# Editing a minibinder against a diguanylate cyclase

This site on a gammaproteobacterial diguanylate cyclase posed a mixed chemical problem. A helix presented alanines and leucines among charged side chains, while a neighbouring strand offered backbone hydrogen bonds. A binder had to cover the nonpolar surface without stranding polar groups away from water.

Target sequence: MHIDHINISAPKAVLAIEKDFFCKVFQLAIGYRPNFSRNGYWLYATQTDSKDKNALVHLTESDEHSASPVKHYLDHVAFQLTGLARLLAKLDELGISYRTDSLPDIVMTQVFFTSPAGIGLEANFLNEIISP

Starting minibinder, 94 residues: QLPVKEGTITKPEATLANAVDELEDKVKKGELKLDVIHKFTVIGKDGKVLNVVLVARKRKNPNMLDVSITITRKKGETRTYPVAVRVSESVINQ

The predicted pose of the binder on its target:
């Protein structure tokens, strides 16, 4: 068993910004999406074999969803990547604040930040650490 | 007192992330010598230019490299990304 995808539902303007963010930060690409009654985007990992059809992130247009200032029990979603320096450079380029935790015993770095839609996110990097 | 090599890289866009990604990939593939100051001019098709300095050095920890990537924009803004990455033994022993 594995997680097939996450879905984020938001108004059209918020969703467009979220799509651009995920494509830039997580190196995802817009791909095939079935014809649903609601508009949206399916975002695919760019390193995926065409057989996998791996739409990791689904974005669904919804006027019934709104931003919430309250912390929810789902604190964040984590993606494992390579290219720690690239991700930090991309976040700096976009003006996105982040926090890093280095776990040198397992040789891993976690980077925590928030999407434009307010989704808590972690990018983590096995075998990459911040060098003092 | 490290030796210096210069080069030019052309990308569709000369952004911070694109420059870092290209150079880190070259390090992981063993295309850049260790203990050398690599100075690159990264040129985008949009005419934007970044000046990038990369140095990769062995760590005490085996199969790990310290990779320092410093990017200077045309206006003089500078940002450094100091990371350590695990690489193949062939890259370590190049």
């Amino acid at each position: 068993m594995h997680i097939d995808h996450i879905n984020i539902s938001a108004p059209k303007a918020v969703l467009a910004i979220e799509k651009d963010f995920f494509c830039k930060v997580f190196q995802l690409a817009i791909g095939y999406r079935p014809n649903f009654s609601r508009n949206g985007y399916w975002l695919y990992a760019t390193q995926t074999d065409s057989k996998d059809k791996n739409a990791l992130v689904h974005l669904t247009e919804s006027d019934e969803h709104s931003a919430s200032p309250v912390k929810h029990y789902l604190d964040h979603v984590a993606f494992q990547l390579t290219g720690l320096a690239r991700l930090l450079a991309k976040l700096d380029e976009l003006g996105i604040s982040y926090r890093t935790d280095s776990l040198p015993d397992i040789v891993m770095t976690q980077v925590f930040f928030t999407s434009p839609a307010g989704i808590g996110l972690e990018a983590n990097f096995l075998n990459e650490i911040i060098s003092p | 007192q490290l030796p210096v090599k210069e080069g030019t890289i052309t990308k569709p866009e000369a952004t911070l992330a694109n420059a870092v990604d290209e150079l880190e990939d070259k390090v992981k593939k063993g295309e850049l010598k260790l203990d050398v100051i690599h100075k690159f001019t990264v040129i985008g098709k949009d005419g934007k230019v970044l000046n990038v300095v990369l140095v990769a050095r062995k760590r005490k920890n085996p199969n790990m490299l310290d990779v320092s990537i410093t990017i200077t924009r045309k206006k003089g803004e500078t940002r450094t990304y100091p990371v350590a990455v695990r690489v193949s033994e062939s890259v370590i022993n190049q």

The binder met the site mainly through its first helix and fifth strand. Each round edited the best binder so far, called the reference. All structures were generated by modelling, and all effects on binding were predicted from them rather than measured.

## Round 1: P82->D

Binder P82, in strand 5, shared a backbone hydrogen bond with target S131. According to the prediction, P82->D made the binder worse at holding the target. No reliable pose emerged, but proline's rigid ring may have helped position that backbone.

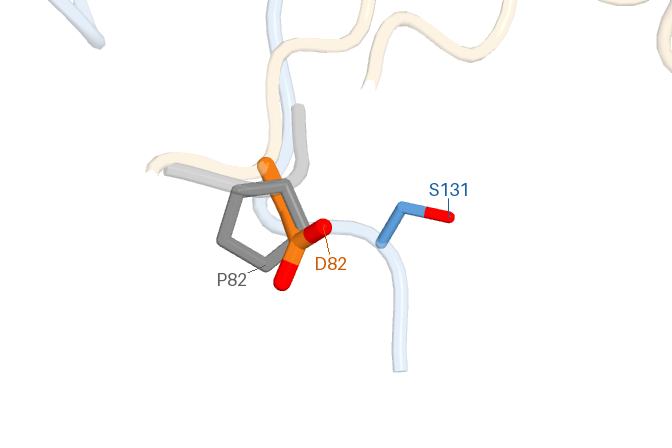
P82->D overlaid on the earlier pose, with the old side chain gray, the new one orange and target S131 blue. Throughout, dashed lines are the polar contacts of just the one model drawn; the text follows the consensus of the predictions, so the two can differ.

## Round 2: V20->Q, V85->R and R86->D

Binder V20, in helix 1, lay against target A85, R86 and A89. In binder strand 5, V85 touched target E128, and the binder's own R86 hydrogen-bonded to target N127. The variant's modelled interaction lost strength against the reference. Its placement was uncertain, and no single edit could be blamed.

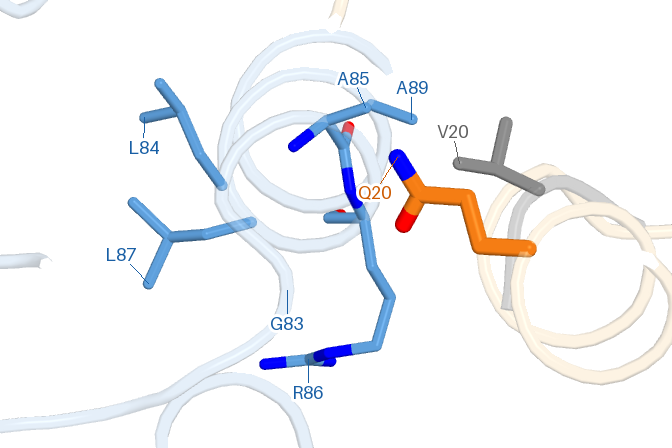
V20->Q overlaid on the earlier pose near target A85, R86 and A89.

## Round 3: A17->Q

Binder A17, in helix 1, rested against target K90. With glutamine there, predicted engagement faded. The contacts were unresolved, though a longer side chain may have been hard to fit between the helices.

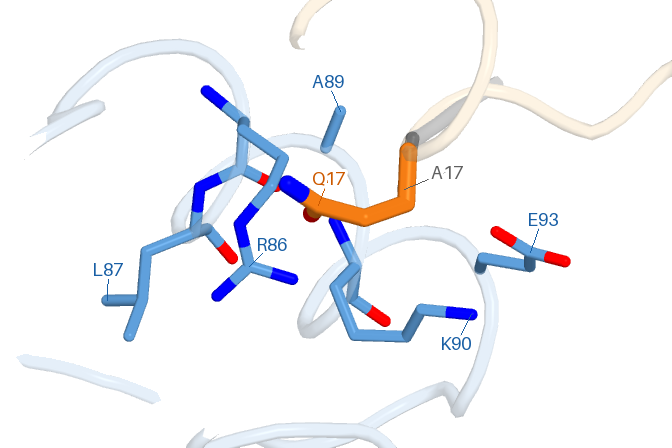
A17->Q overlaid on the earlier pose near target A89, K90 and E93.

## Round 4: L16->V, E24->Q and A84->I

In binder helix 1, L16 touched target E93, and E24 sat near the like-charged target E128. Binder A84 paired its backbone with target I129. Together the edits lowered computed binding. Without a dependable pose, their effects remained unexplained.

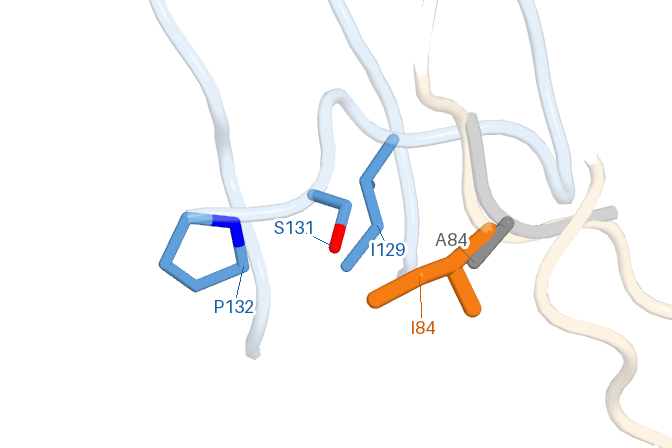
A84->I beside target I129, S131 and P132.

## Round 5: Y81->I

Binder Y81, in strand 5, covered target L88 and A89 and hydrogen-bonded to target D92. The Y81->I variant looked like a worse binder in the prediction. Its geometry was unsettled, but losing both the broad ring and the hydroxyl was a plausible cause.

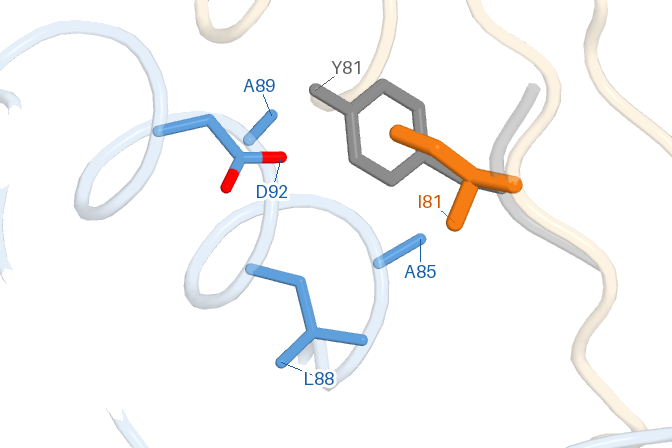
Y81->I beside target L88, A89 and D92.

## Round 6: V20->L

Binder V20 nestled against target A85, R86 and A89. Leucine was predicted to make the binder worse at holding the target, and gave no trustworthy pose. Both residues are nonpolar, so size or shape probably mattered.

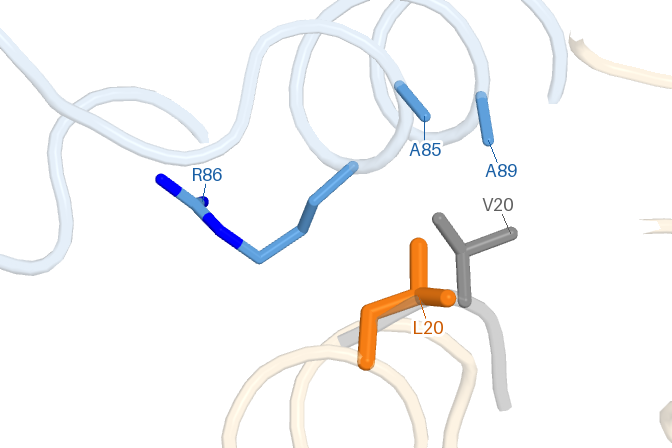
V20->L beside target A85, R86 and A89.

## Round 7: V83->F

Binder V83, in strand 5, met target L84 and A85. With phenylalanine, the computed interaction lost strength. The variant could not be placed reliably, though the ring may have been too bulky for this patch.

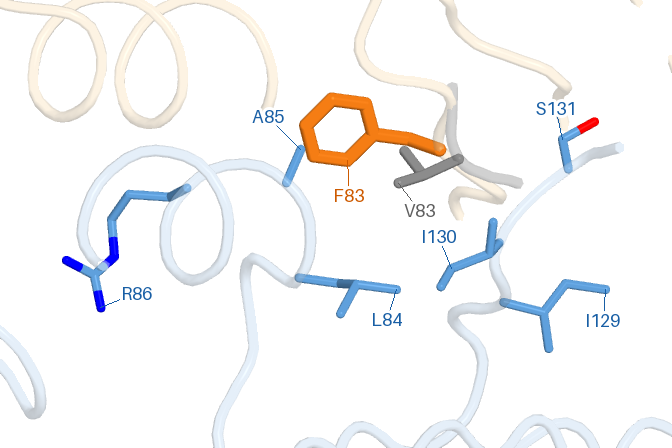
V83->F overlaid on the earlier pose near target L84 and A85.

## Round 8: V83->K

Lysine next replaced the same binder valine facing target L84 and A85. Modelled engagement faded, with no clear pose. A charge is costly to bury, and both substitutions suggested a preference for something compact and nonpolar.

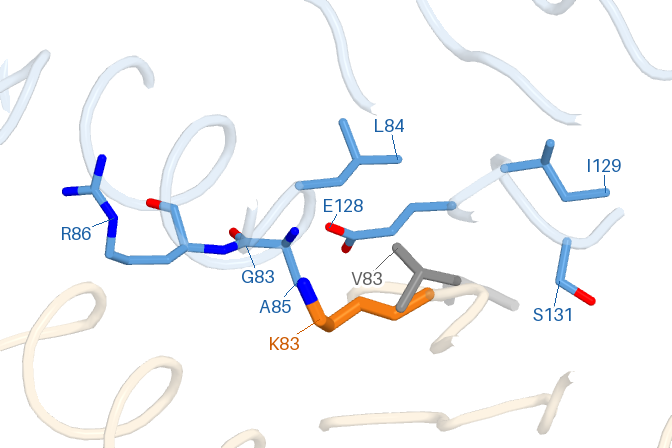
V83->K overlaid on the earlier pose near target L84, A85 and E128.

## Round 9: L34->P, R79->H and P82->S

Binder loop residue L34 had no lasting target contact. Binder R79 formed a salt bridge with target D92 and a hydrogen bond with target Y98, while binder P82 paired with target S131. Here the edits lowered predicted binding. The pose was uncertain, and their contributions could not be separated.

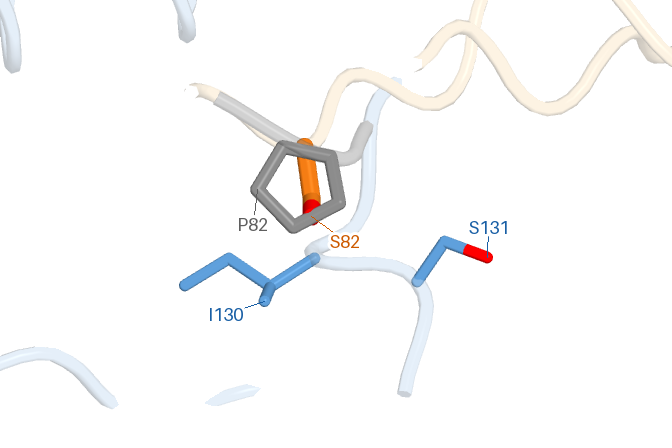
P82->S overlaid on the earlier pose near target I130 and S131.

## Round 10: D66->L

Binder D66, in strand 4, hydrogen-bonded to target S131. As modelled, the leucine variant looked like a worse binder than the reference. Its contacts were unclear, but leucine's side chain cannot hydrogen-bond, which may explain the loss.

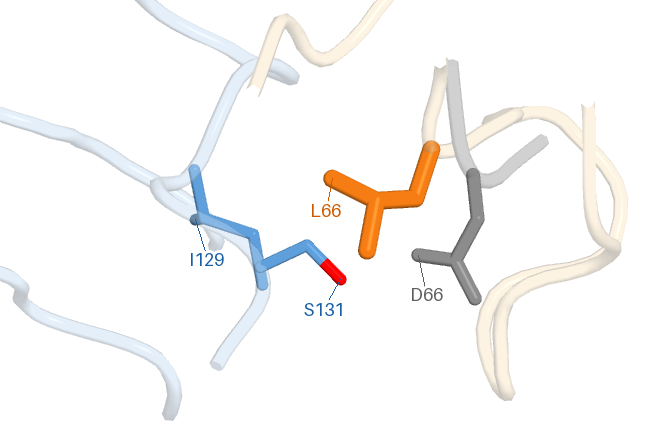
D66->L overlaid on the earlier pose near target I129 and S131.

## Round 11: K11->L, L23->G and K26->M

Binder K11, in strand 1, and L23 and K26, in helix 1, made no consistent contact with the target. According to the prediction, these edits made the binder better at holding it, and all three entered the reference.

The new residues also stayed off the interface. Elsewhere, binder L16 and A17 gained backbone hydrogen bonds to target E93, and A17 reached target A89. Binder T15 lost contact with target E93, and binder R79 its bond to target Y98. Helix 1 may have settled differently, but the contacts did not reveal which edit mattered.

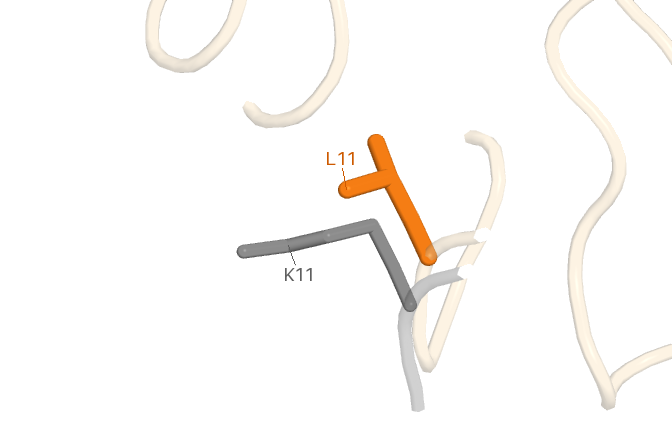
K11->L, with no target residue close enough to draw.

## Round 12: D66->H, Y81->L and P82->N

Binder D66 and P82 both bonded to target S131, while binder Y81 lay across target L88, A89 and D92. The variant's predicted interaction lost much strength against the new reference. No convincing pose emerged, though disturbing the contacts to both parts of the site at once may have been costly.

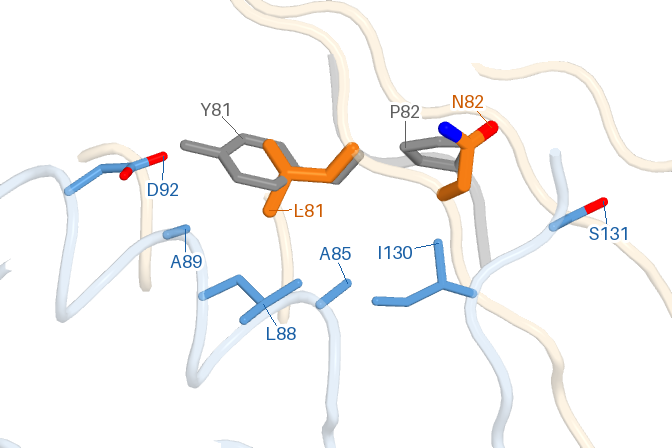
P82->N and Y81->L overlaid on the earlier pose near target L88, A89, D92 and S131.

## Round 13: P82->D

This edit recurred in the current reference, where binder P82 both touched and hydrogen-bonded to target S131. Computed engagement faded sharply, and the placement was again unreliable. Losses in two backgrounds supported the inference that proline's shape suited this position.

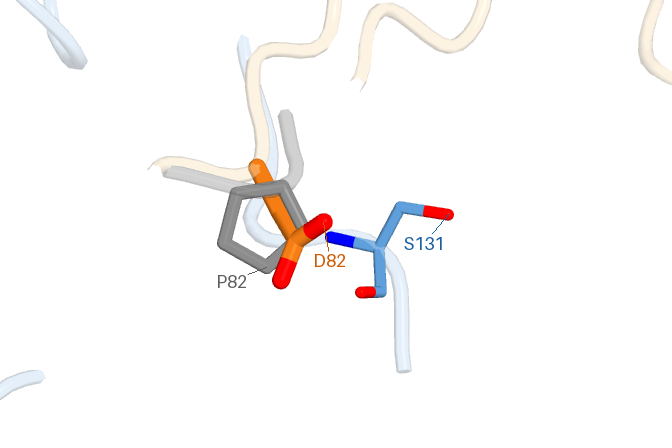
P82->D overlaid on the earlier pose near target S131.

## Round 14: M64->W

Binder M64, in strand 4, only grazed target V107, N127 and I129. Here M64->W raised predicted binding greatly and was carried forward.

Tryptophan pressed against all three residues, its broad, rigid ring probably covering surface that flexible methionine had left open. Binder E24 also gained contact with target G83 and A85, and binder K28 formed a salt bridge with target E128.

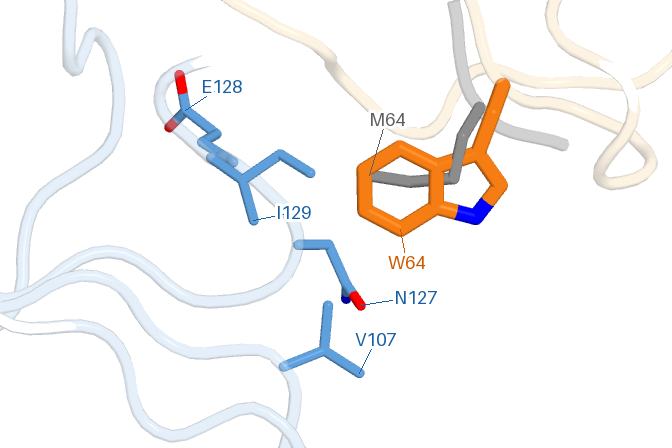
M64->W beside target V107, N127, E128 and I129.

## Round 15: E24->M

Binder E24 now lay against target G83 and A85, still close to the negative target E128. The methionine variant looked like a better binder in the prediction and became the reference.

M24 merely brushed target A85, and the salt bridge from binder K28 disappeared. Removing charge repulsion plausibly outweighed those losses. E24->Q had also removed the charge in round 4, but its companion edits may have masked any benefit.

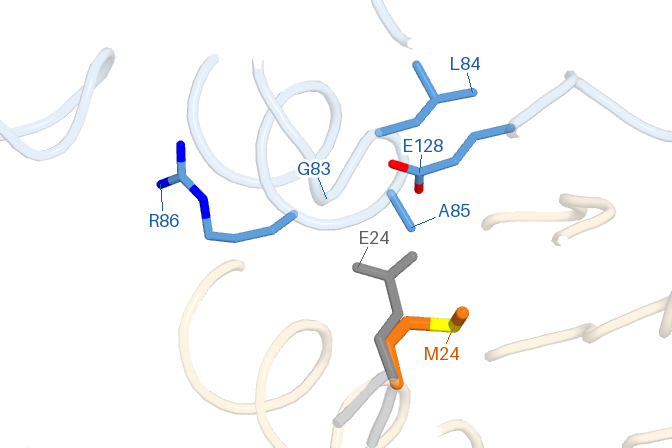
E24->M beside target G83, A85 and E128.

## Round 16: L16->I

Binder L16 leaned on target E93. Isoleucine was predicted to make the binder worse at holding the target. It kept that contact and made a backbone hydrogen bond to the same residue, but binder T15, by now touching target E93 again, let go. Branching near the backbone may have unsettled the start of helix 1.

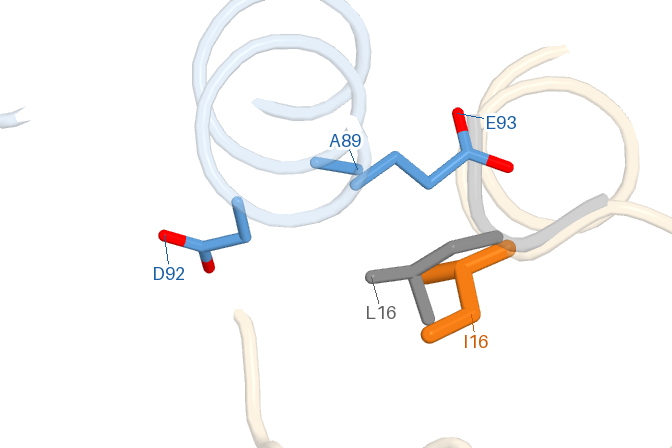
L16->I beside target A89, D92 and E93.

## Round 17: A17->W

Binder A17 fitted against target A89 and K90, with a backbone hydrogen bond to target E93. With tryptophan, the modelled interaction became far weaker than the reference's.

W17 touched all three residues but lacked that bond. Binder L16 gained a backbone bond to target E93, and binder D21 and R73 gained salt bridges to target R86 and E93, respectively. These gains did not explain the result. As with glutamine, a large side chain may have spoiled the close fit.

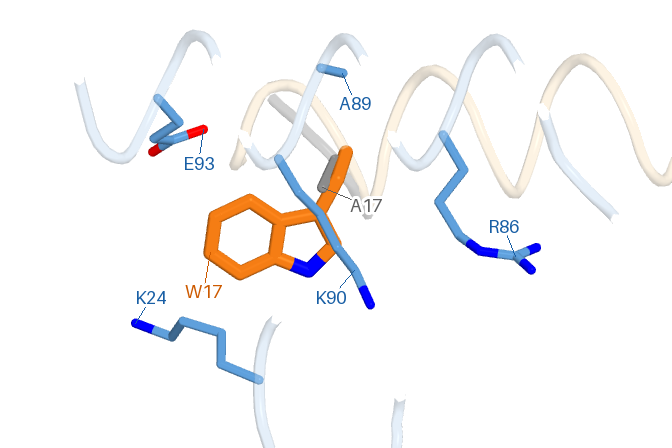
A17->W beside target A89, K90 and E93.

## Round 18: A17->Q, D66->T and V85->N

Binder A17 contacted target A89, K90 and E93, binder D66 bonded to target S131, and binder V85 touched target E128. The variant's predicted engagement faded steeply, leaving no dependable pose. A17->Q had been unfavorable alone, but its share here was unknown.

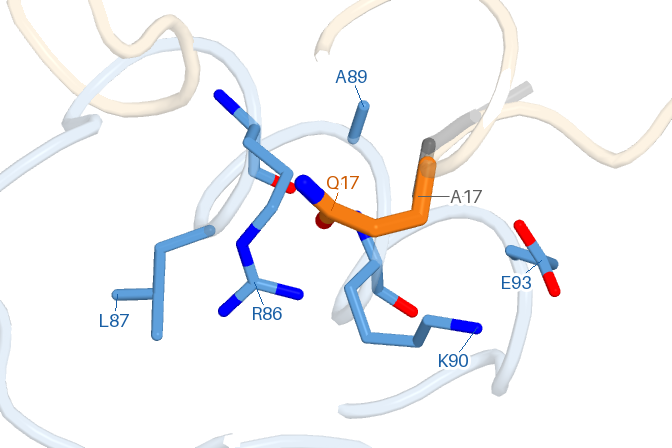
A17->Q overlaid on the earlier pose near target A89, K90 and E93.

## Round 19: R79->K

Binder R79, in strand 5, lay against target D92 and formed a salt bridge with it. Here R79->K kept computed binding about steady, and the reference retained arginine. Lysine preserved the bridge without the packing, while binder R59 lost its hydrogen bond to target S131. The positive charge was probably what counted.

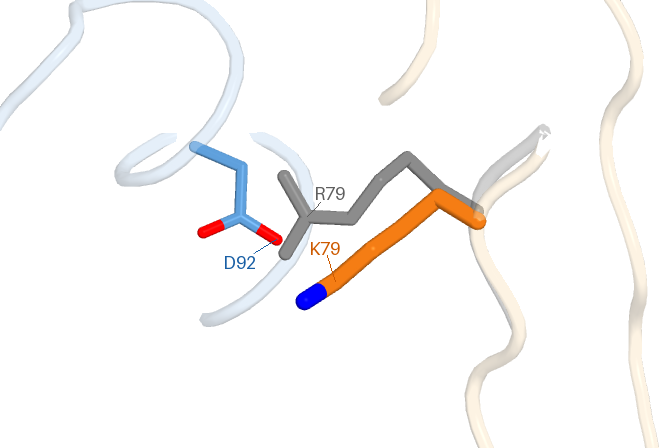
R79->K beside target D92.

## The final design and what the target wanted

The best design came from round 15 and carried K11->L, L23->G, E24->M, K26->M and M64->W. It was predicted to bind far better than the start, with a confidently modelled interface.

Final sequence: QLPVKEGTITLPEATLANAVDEGMDMVKKGELKLDVIHKFTVIGKDGKVLNVVLVARKRKNPNWLDVSITITRKKGETRTYPVAVRVSESVINQ

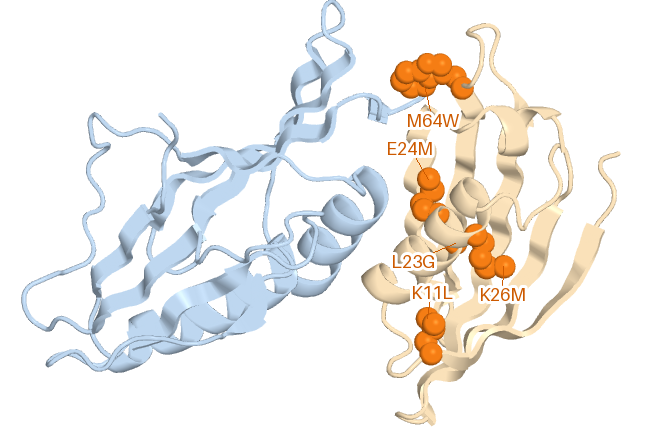
The final complex, with the target pale blue, the binder pale orange and side chains that differ from the start as orange spheres.

Along the target strand, the predictions favored a broad aromatic side chain at binder position 64, covering target V107, N127 and I129. Binder P82, A84 and R86 supplied backbone pairing with target S131, I129 and N127, supported by the hydrogen bond from binder D66.

Against the target helix, they favored leucine at binder position 16, a small alanine at 17, compact valines at 20 and 83, and tyrosine's ring and hydroxyl at 81. Either arginine or lysine served at binder position 79 opposite target D92, while uncharged methionine suited binder position 24 near target E128. The edits at binder positions 11, 23 and 26 were supported only as a group.

The predictions argued against adding bulk at binder positions 17, 20 and 83, placing lysine at 83 or an acid at 24 or 82, and using isoleucine at 16 or leucine at 66. A larger side chain helped modelled binding where the original barely reached the target, and hurt where a small one already fitted.